# Nanobody replacements at the interface with an archaeal ParE toxin

Target, the ParE toxin of an archaeal parDE type II toxin-antitoxin system: MFALQLSRTAQRALDKLPPNIARKIFTHLEELKRDPYRPRPLVDIAPVAGSENMYRLRVGKLRVEYEVDEKINIIKLLKIFSKKRKSDYR

Starting nanobody, numbered sequentially along the chain: QVQLVESGGGSVQPGGSLRLSCVVSGYTDSSYEMGWFRQVPGKGLEWVSGIWVGYGYTYYADSVKGRFTISQDNAKNTVYLQMNSLKPEDTAMYYCAAFPIGPGGEFGPIYWGKGTQVTVSS

Predicted structure:
């Protein structure tokens, strides 16, 4: 089980979300904390290309990028953002 | 300066209850995660429970889910851990920790309390 630490950038993004969307993200994060490496229901994750320890969690239109600090069992949430359009997705 | 002070530890018989408190001073952000960790001598720290203070969401390790309840009192800058149905395996030093957004960077330091002892024995 891991604790969560948000970056300043991630915190600001989370504070801008509607309460029901923020609650949905926290539901996914609760499951992520049990095992941040294994894809499963509520944990739609993939490694970020070119990164050693960075992953991206998908929650609907939102993406949460995170790293895992195994030394202290902490998931560091780097940023939370939405997909702008399909052309940006490619 | 951020300071965390735990209290409420003690000795109880199996099946008993204790309520731990963690008072936070010197922190000004509106939301942050706080958590409880425990350590048995000769073992590493084990995460027990967490709460997202600004949002009120709570999280528990499987070993305590259903027995422990974390809560907050924003008016007192205090986080509580209500521990029910205590087992000898819950015997440990309990620490609170705060994960604030730190000054001057994307991640702040992690702040730790000094700990409070919980002993469950017949």
């Amino acid at each position: 089980m891991f604790a969560l630490q948000l970056s300043r950038t991630a915190q600001r993004a989370l504070d801008k979300l509607p309460p029901n969307i923020a609650r949905k993200i926290f539901t996914h994060l609760e499951e992520l904390k049990r095992d941040p490496y294994r894809p499963r229901p509520l944990v739609d994750i993939a490694p970020v290309a070119g990164s050693e320890n960075m992953y991206r969690l998908r929650v609907g239109k939102l993406r949460v990028e995170y790293e895992v600090d195994e030394k202290i069992n902490i998931i560091k949430l780097l940023k939370i953002f939405s997909k702008k359009r399909k052309s940006d997705y490619r | 300066q951020v300071q965390l002070v735990e209290s409420g530890g003690g000795s109880v018989q199996p099946g008993g209850s204790l309520r731990l408190s963690c008072v936070v001073s010197g922190y000004t952000d509106s939301s942050y995660e706080m958590g409880w960790f425990r350590q048995v001598p000769g073992k590493g720290l084990e995460w027990v429970s967490g709460i997202w203070v600004g949002y009120g969401y709570t999280y528990y390790a499987d070993s305590v889910k259903g027995r422990f309840t974390i809560s907050q009192d924003n008016a007192k800058n205090t986080v509580y851990l209500q521990m029910n149905s205590l087992k000898p395996e819950d015997t440990a030093m309990y620490y609170c920790a705060a994960f604030p957004i730190g000054p001057g960077g994307e991640f702040g330091p992690i702040y730790w309390g000094k700990g409070t002892q919980v002993t469950v024995s017949s």

All structures and binding effects here came from computational prediction, not from laboratory measurement.

## Design 1

After Y55P and F99L, the binder was predicted to hold the target about as tightly as the starting incumbent, which stayed. In CDR2, Pro55 still touched target Phe26 but gave up the tyrosine's contact with Leu14 and hydrogen bond to Asp15. In CDR3, Leu99 kept target Gln5 and Ile74 but no longer reached Ala3. Binder Ile101 picked up target Leu6 and Ser7, perhaps offsetting the losses.

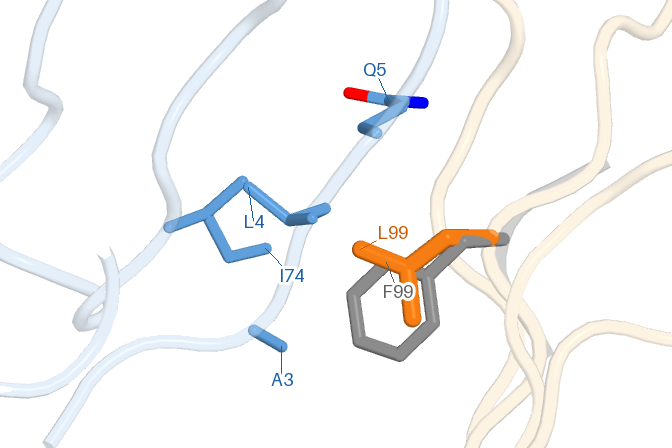
F99L beside target Ala3, Leu4, Gln5 and Ile74, with the old side chain gray, the new one orange and target residues blue. The close-ups each come from a single predicted structure, whose polar contacts are dashed; only those that persist from model to model count as bonds in the text.

## Design 2

Introducing E33L and F99I sharply lowered the predicted affinity. Glu33 in CDR1 had hydrogen-bonded to the backbone of target Leu4 and formed a salt bridge with target Lys33, neither of which a leucine side chain can do. The variant could not be placed reliably, so the share owed to Ile99 was unclear.

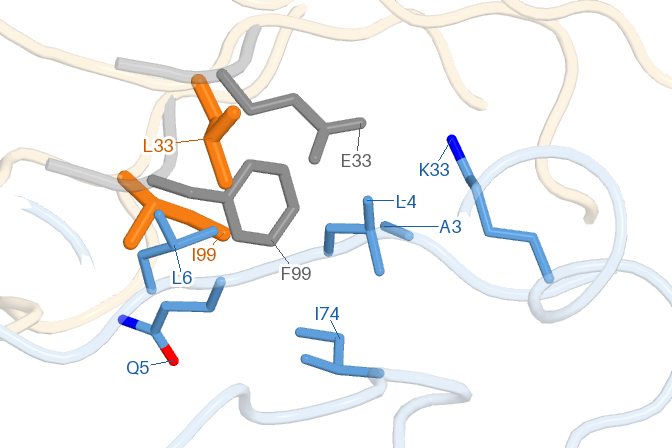
E33L and F99I laid onto the earlier pose, near target Ala3, Leu4, Gln5, Lys33 and Ile74.

## Design 3

Given E33M and Y57R, predicted binding dropped. Methionine also lacks Glu33's charge. Tyr57 in CDR2 had rested against target Arg23 and Phe26, so an arginine there might have met a like charge. With no dependable model of the complex, both explanations remained inferences.

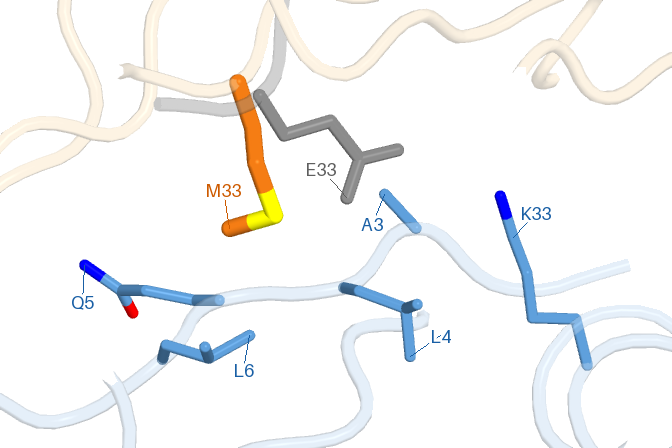
E33M laid onto the earlier pose, near target residues Ala3 through Leu6 and Lys33.

## Design 4

For the binder carrying S31L and F107E, the predicted association was strongly disfavored relative to the incumbent. Phe107 in CDR3 had covered target Gln5, Leu6, Ser7, Lys76, Leu77 and Leu78, a broad patch that a carboxylate would probably fill poorly. Leu31 also removed the hydroxyl that had bonded to target Gln11. No convincing bound arrangement emerged.

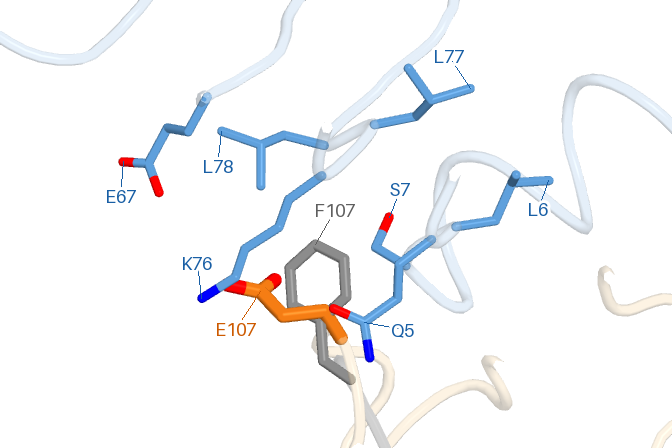
F107E among target Gln5, Leu6, Ser7, Glu67, Lys76, Leu77 and Leu78.

## Design 5

After E33L and G108Y, the binder was expected to hold on more loosely than the incumbent, and its placement was again uncertain. Besides losing Glu33's polar groups, it put a bulky ring where CDR3 Gly108 had made a backbone hydrogen bond to target Gln5, possibly crowding that approach.

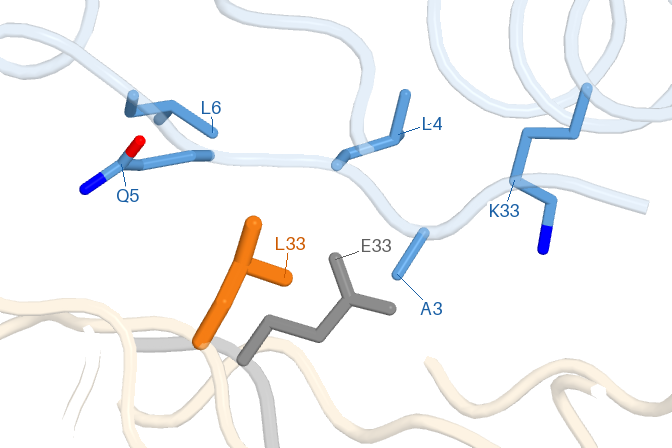
E33L with target Ala3, Leu4, Gln5, Leu6 and Lys33.

## Design 6

Introducing I101A alone raised the predicted affinity, making this the new incumbent. Ile101 in CDR3 had leaned against Arg8 and Gln11 on a target helix, whereas alanine touched only Arg8. Meanwhile, the backbone of binder Gly104 gained hydrogen bonds to target Arg8 and Thr9. The smaller side chain may have let the loop settle better, outweighing the lost bond from binder Ser31 to Gln11.

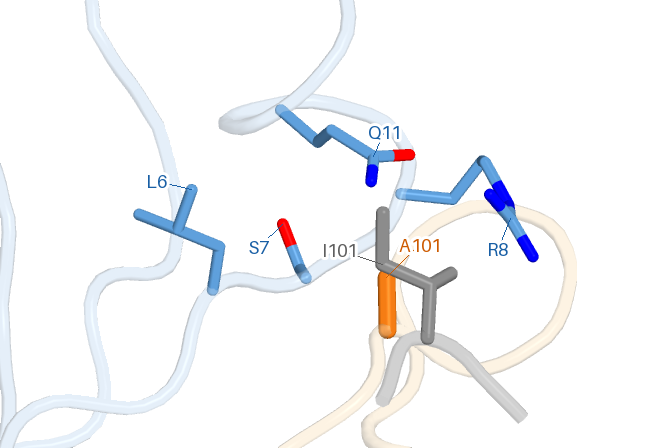
I101A next to target Leu6, Ser7, Arg8 and Gln11.

## Design 7

Given W52M and Y59F, both in CDR2, predicted binding rose, and the pair was carried forward. Met52 kept the tryptophan's contacts with target Leu6 and Phe26 but not Leu4. Phe59 retained target Glu30 and Lys33 and added Phe26, so the pair may have fitted better around that exposed ring. Binder Tyr57 gained a hydrogen bond to the target Arg23 backbone, and a backbone pairing of binder Glu106 with target Arg8 replaced the Gly104 bonds.

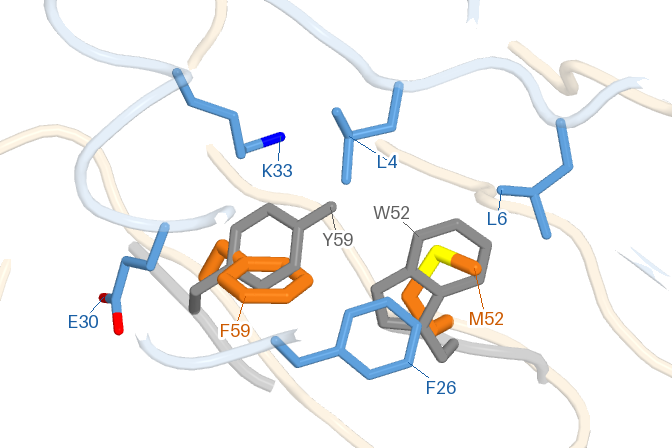
W52M and Y59F with target Leu4, Leu6, Phe26, Glu30 and Lys33.

## Design 8

For the binder carrying S31D and G102E, the modelled association was less favorable than the incumbent's. Ser31 had by now been hydrogen-bonding to target Asp15, and Asp31 put a negative charge beside that acid, probably causing repulsion. Glu102 in CDR3 lost the glycine's backbone hydrogen bond to target Arg8 and only grazed it, despite their opposite charges.

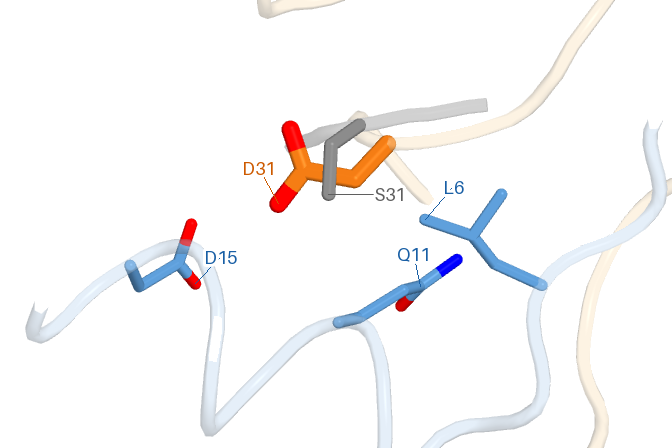
S31D alongside target Leu6, Gln11 and Asp15.

## Design 9

After S31V and Y55H, the binder was predicted to grip about as tightly as the incumbent, which was retained. Val31 made no lasting contact, forfeiting the bonds to target Gln11 and Asp15. His55 preserved most of the tyrosine's role, touching target Leu14 and Phe26 and hydrogen-bonding to Asp15. New contacts from binder Tyr32 to target Gln11 and binder Glu106 to target Thr9 may have compensated.

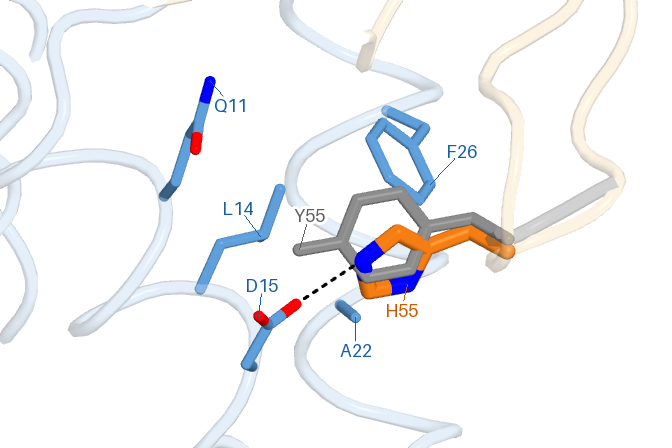
Y55H with target Gln11, Leu14, Asp15, Ala22 and Phe26.

## Design 10

Introducing F99Y and F107I lowered the predicted affinity. Tyr99 kept target Ala3 and Gln5 but lost Ile74, while Ile107 lost target Leu6 and Leu77. Both changes gave up hydrophobic contact with the target's strands, suggesting that shape mattered here as well as greasiness.

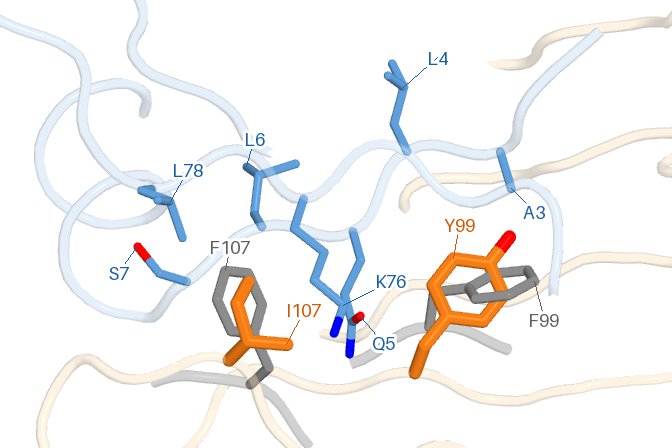
F99Y and F107I with target residues Ala3 through Ser7, Lys76 and Leu78.

## Design 11

Given F107G and G108T, predicted binding fell steeply, and no trustworthy complex was obtained. Glycine left nothing to cover the target patch under Phe107. Threonine added a branched side chain where Gly108's backbone had bonded to target Gln5, and may have strained the loop.

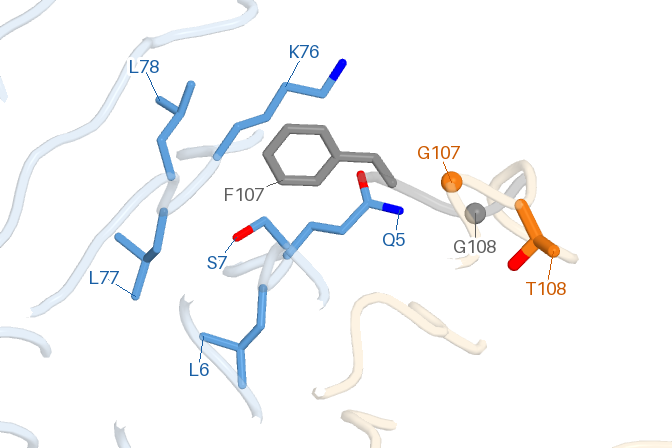
F107G and G108T laid onto the earlier pose, near target Gln5, Leu6, Ser7, Lys76, Leu77 and Leu78.

## Design 12

For the binder carrying F99W and P103K, the predicted association was far less favorable than the incumbent's. Trp99 added contact and a hydrogen bond with target Leu4, but lost Ile74, and neighboring Pro100 lost its backbone bond to target Gln5. Lys103, like the proline, only brushed target Arg8. The larger ring or the missing proline may have unsettled CDR3.

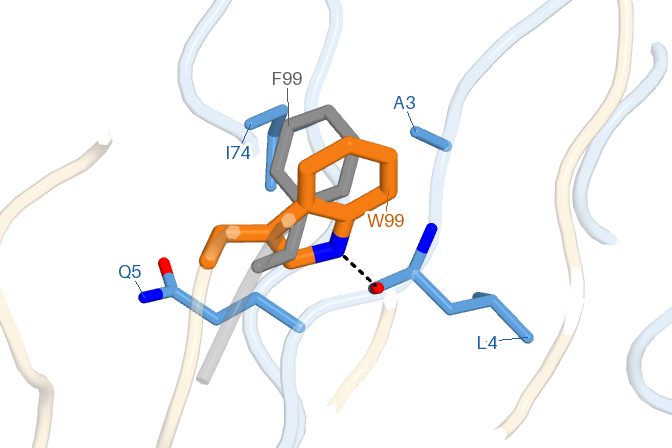
F99W against target Ala3, Leu4, Gln5 and Ile74.

## Design 13

After S31T and F99L, the binder was predicted to hold on more tightly, and it became the incumbent. Thr31 kept the serine's hydrogen bonds to target Gln11 and Asp15. Leu99 released target Ala3 but retained Gln5 and Ile74. Elsewhere, framework Leu45 and Trp47 reached target Asn73 and Phe2, respectively, and binder Tyr55 reached target Ala22, hinting at a small reseating. F99L had brought no net gain alongside Y55P, so neither replacement could be credited alone.

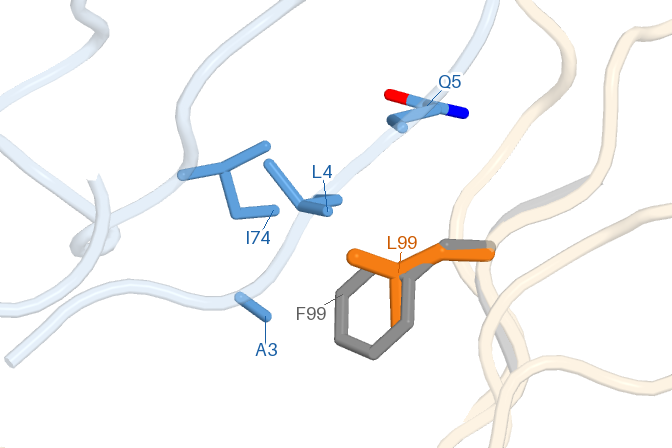
F99L with target Ala3, Leu4, Gln5 and Ile74.

## Design 14

Introducing Y55K and P100T raised the predicted affinity, and both were carried forward. Lys55 traded the tyrosine's hydrogen bonds and its contacts with target Leu14, Ala22 and Phe26 for a salt bridge with Asp15. Thr100 in CDR3 kept the backbone bond to target Gln5, while binder Thr31 and Leu99 gained target Leu6 and Ala3, respectively. Charge pairing was a plausible cause, though removing the proline could also have helped.

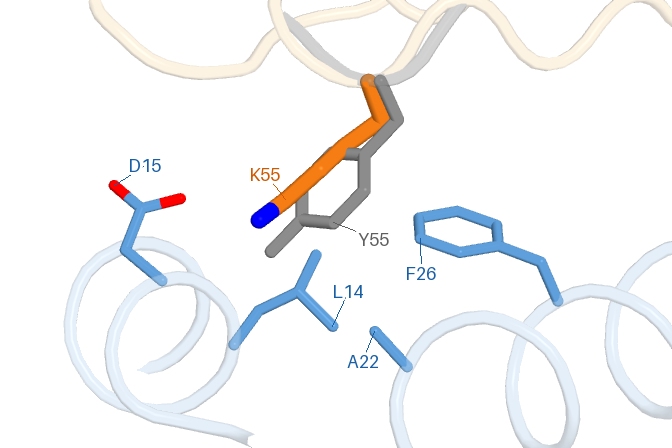
Y55K near target Leu14, Asp15, Ala22 and Phe26.

## Design 15

Given K55Y and P109N, predicted binding dropped sharply. Tyr55 recovered its former contacts at the cost of the salt bridge to target Asp15, and binder Asp29 and Thr31 lost target Gln11 and Leu6, respectively. Asn109 made as little contact with target Gln5 as the proline had. The result fitted a preference for Lys55, but Pro109 may also have braced CDR3.

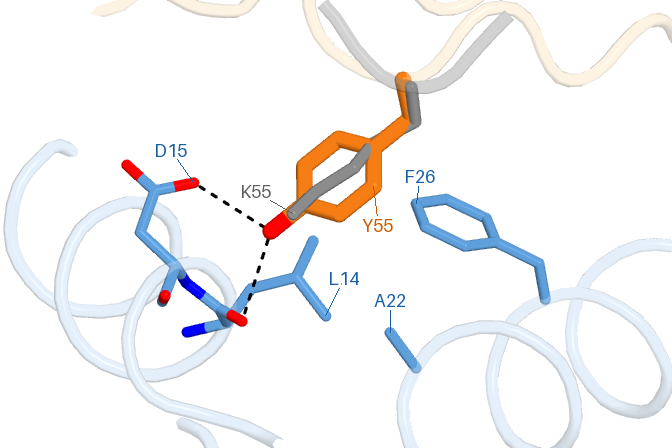
K55Y near target Leu14, Asp15, Ala22 and Phe26.

## Design 16

For the binder carrying Y57D and L99I, the predicted association was heavily disfavored, with no reliable bound structure. Aspartate removed the ring that had lain against target Arg23 and Phe26, along with its bond to the Arg23 backbone. Isoleucine branches nearer the main chain than leucine and may have fitted poorly against target Ala3, Gln5 and Ile74.

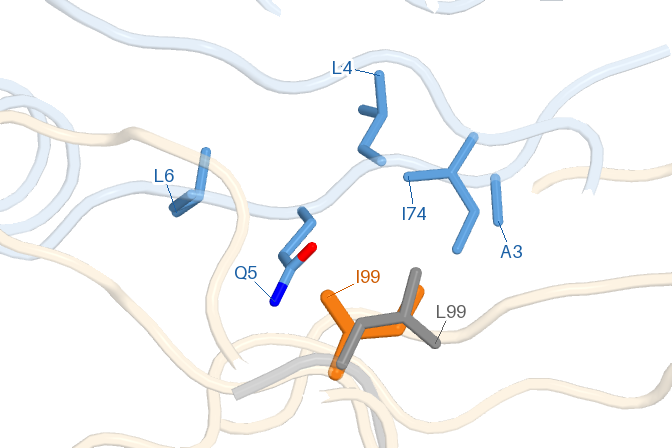
L99I laid onto the earlier pose, near target residues Ala3 through Leu6 and Ile74.

## Design 17

After G102Y and F107T, the binder was predicted to hold on much more loosely than the incumbent. Tyr102 lost the backbone bond to target Arg8, as Glu102 had. Thr107 kept target Gln5, Ser7 and Lys76 but missed Leu6, Leu77 and Leu78, the hydrophobic part of the patch. Binder Asp29 and Ser30 also lost their bonds to target Gln11 and Asp15.

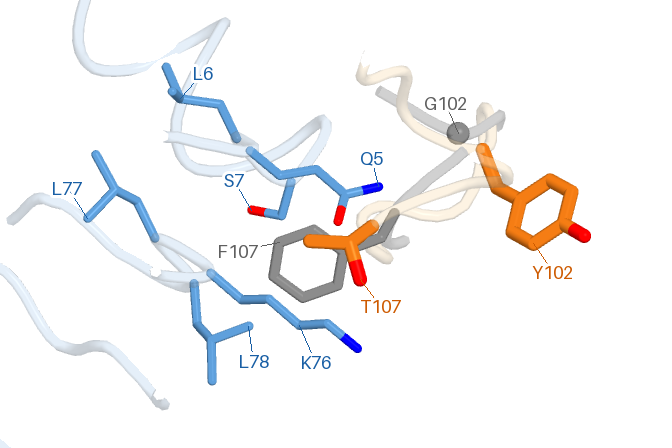
G102Y and F107T with target Gln5, Leu6, Ser7, Lys76, Leu77 and Leu78.

## Design 18

Introducing G108A and I110V greatly lowered the predicted affinity. Ala108 kept its backbone bond to target Gln5, while Val110 retained target Ile74 but lost Gln5. Binder Ala101 lost its bond to target Arg8, and Phe107 slipped off target Leu77. A shift in CDR3 was plausible, but these modest changes did not fully explain so large a drop.

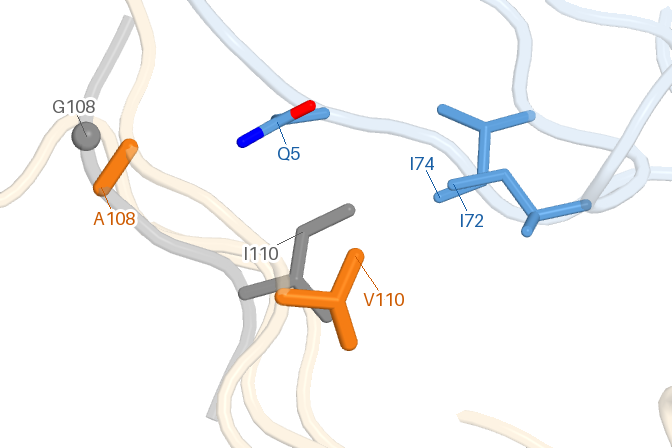
G108A and I110V near target Gln5, Ile72 and Ile74.

## The resulting binder

The best overall was design 14, carrying S31T, W52M, Y55K, Y59F, F99L, P100T and I101A. It had a confidently modelled interface and was predicted to bind far better than the start.

Final sequence: QVQLVESGGGSVQPGGSLRLSCVVSGYTDSTYEMGWFRQVPGKGLEWVSGIMVGKGYTFYADSVKGRFTISQDNAKNTVYLQMNSLKPEDTAMYYCAALTAGPGGEFGPIYWGKGTQVTVSS

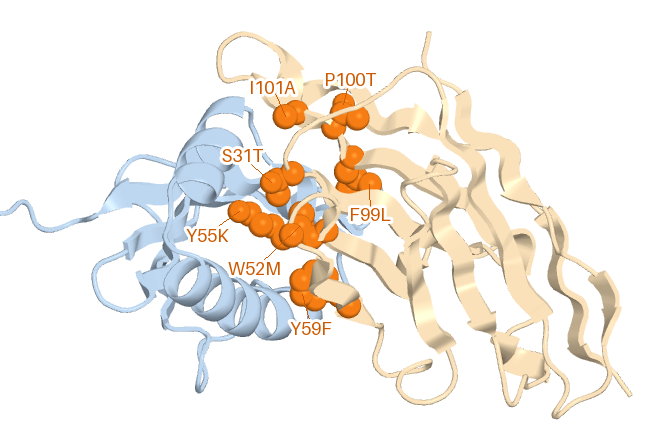
The final complex, with the target pale blue, the binder pale orange and side chains that differ from the start as orange spheres.

## What this target wants

The predictions favored Glu33 on the binder, bridging the target's Leu4 backbone and Lys33, and Phe107, covering the patch around target Leu6, Leu77 and Leu78. Every design that replaced either fared worse, although each carried a second change.

In the rest of CDR3, the predictions favored a small Ala101 beside target Arg8, the only replacement tested alone. They also favored glycines at 102 and 108, whose backbones bonded to target Arg8 and Gln5, and Leu99 and Ile110 against target Ile74. Thr100 and Pro109 completed the preferred loop.

Along the target's helices, the favored binder offered Asp15 a hydroxyl from Thr31 and a positive charge from Lys55, and surrounded Phe26 with Met52, Tyr57 and Phe59.

The predictions argued against an acid at binder position 31, a charge at 57, nonpolar residues at 33, smaller or charged residues at 107, side chains at 102 or 108, and isoleucine, tyrosine or tryptophan at 99.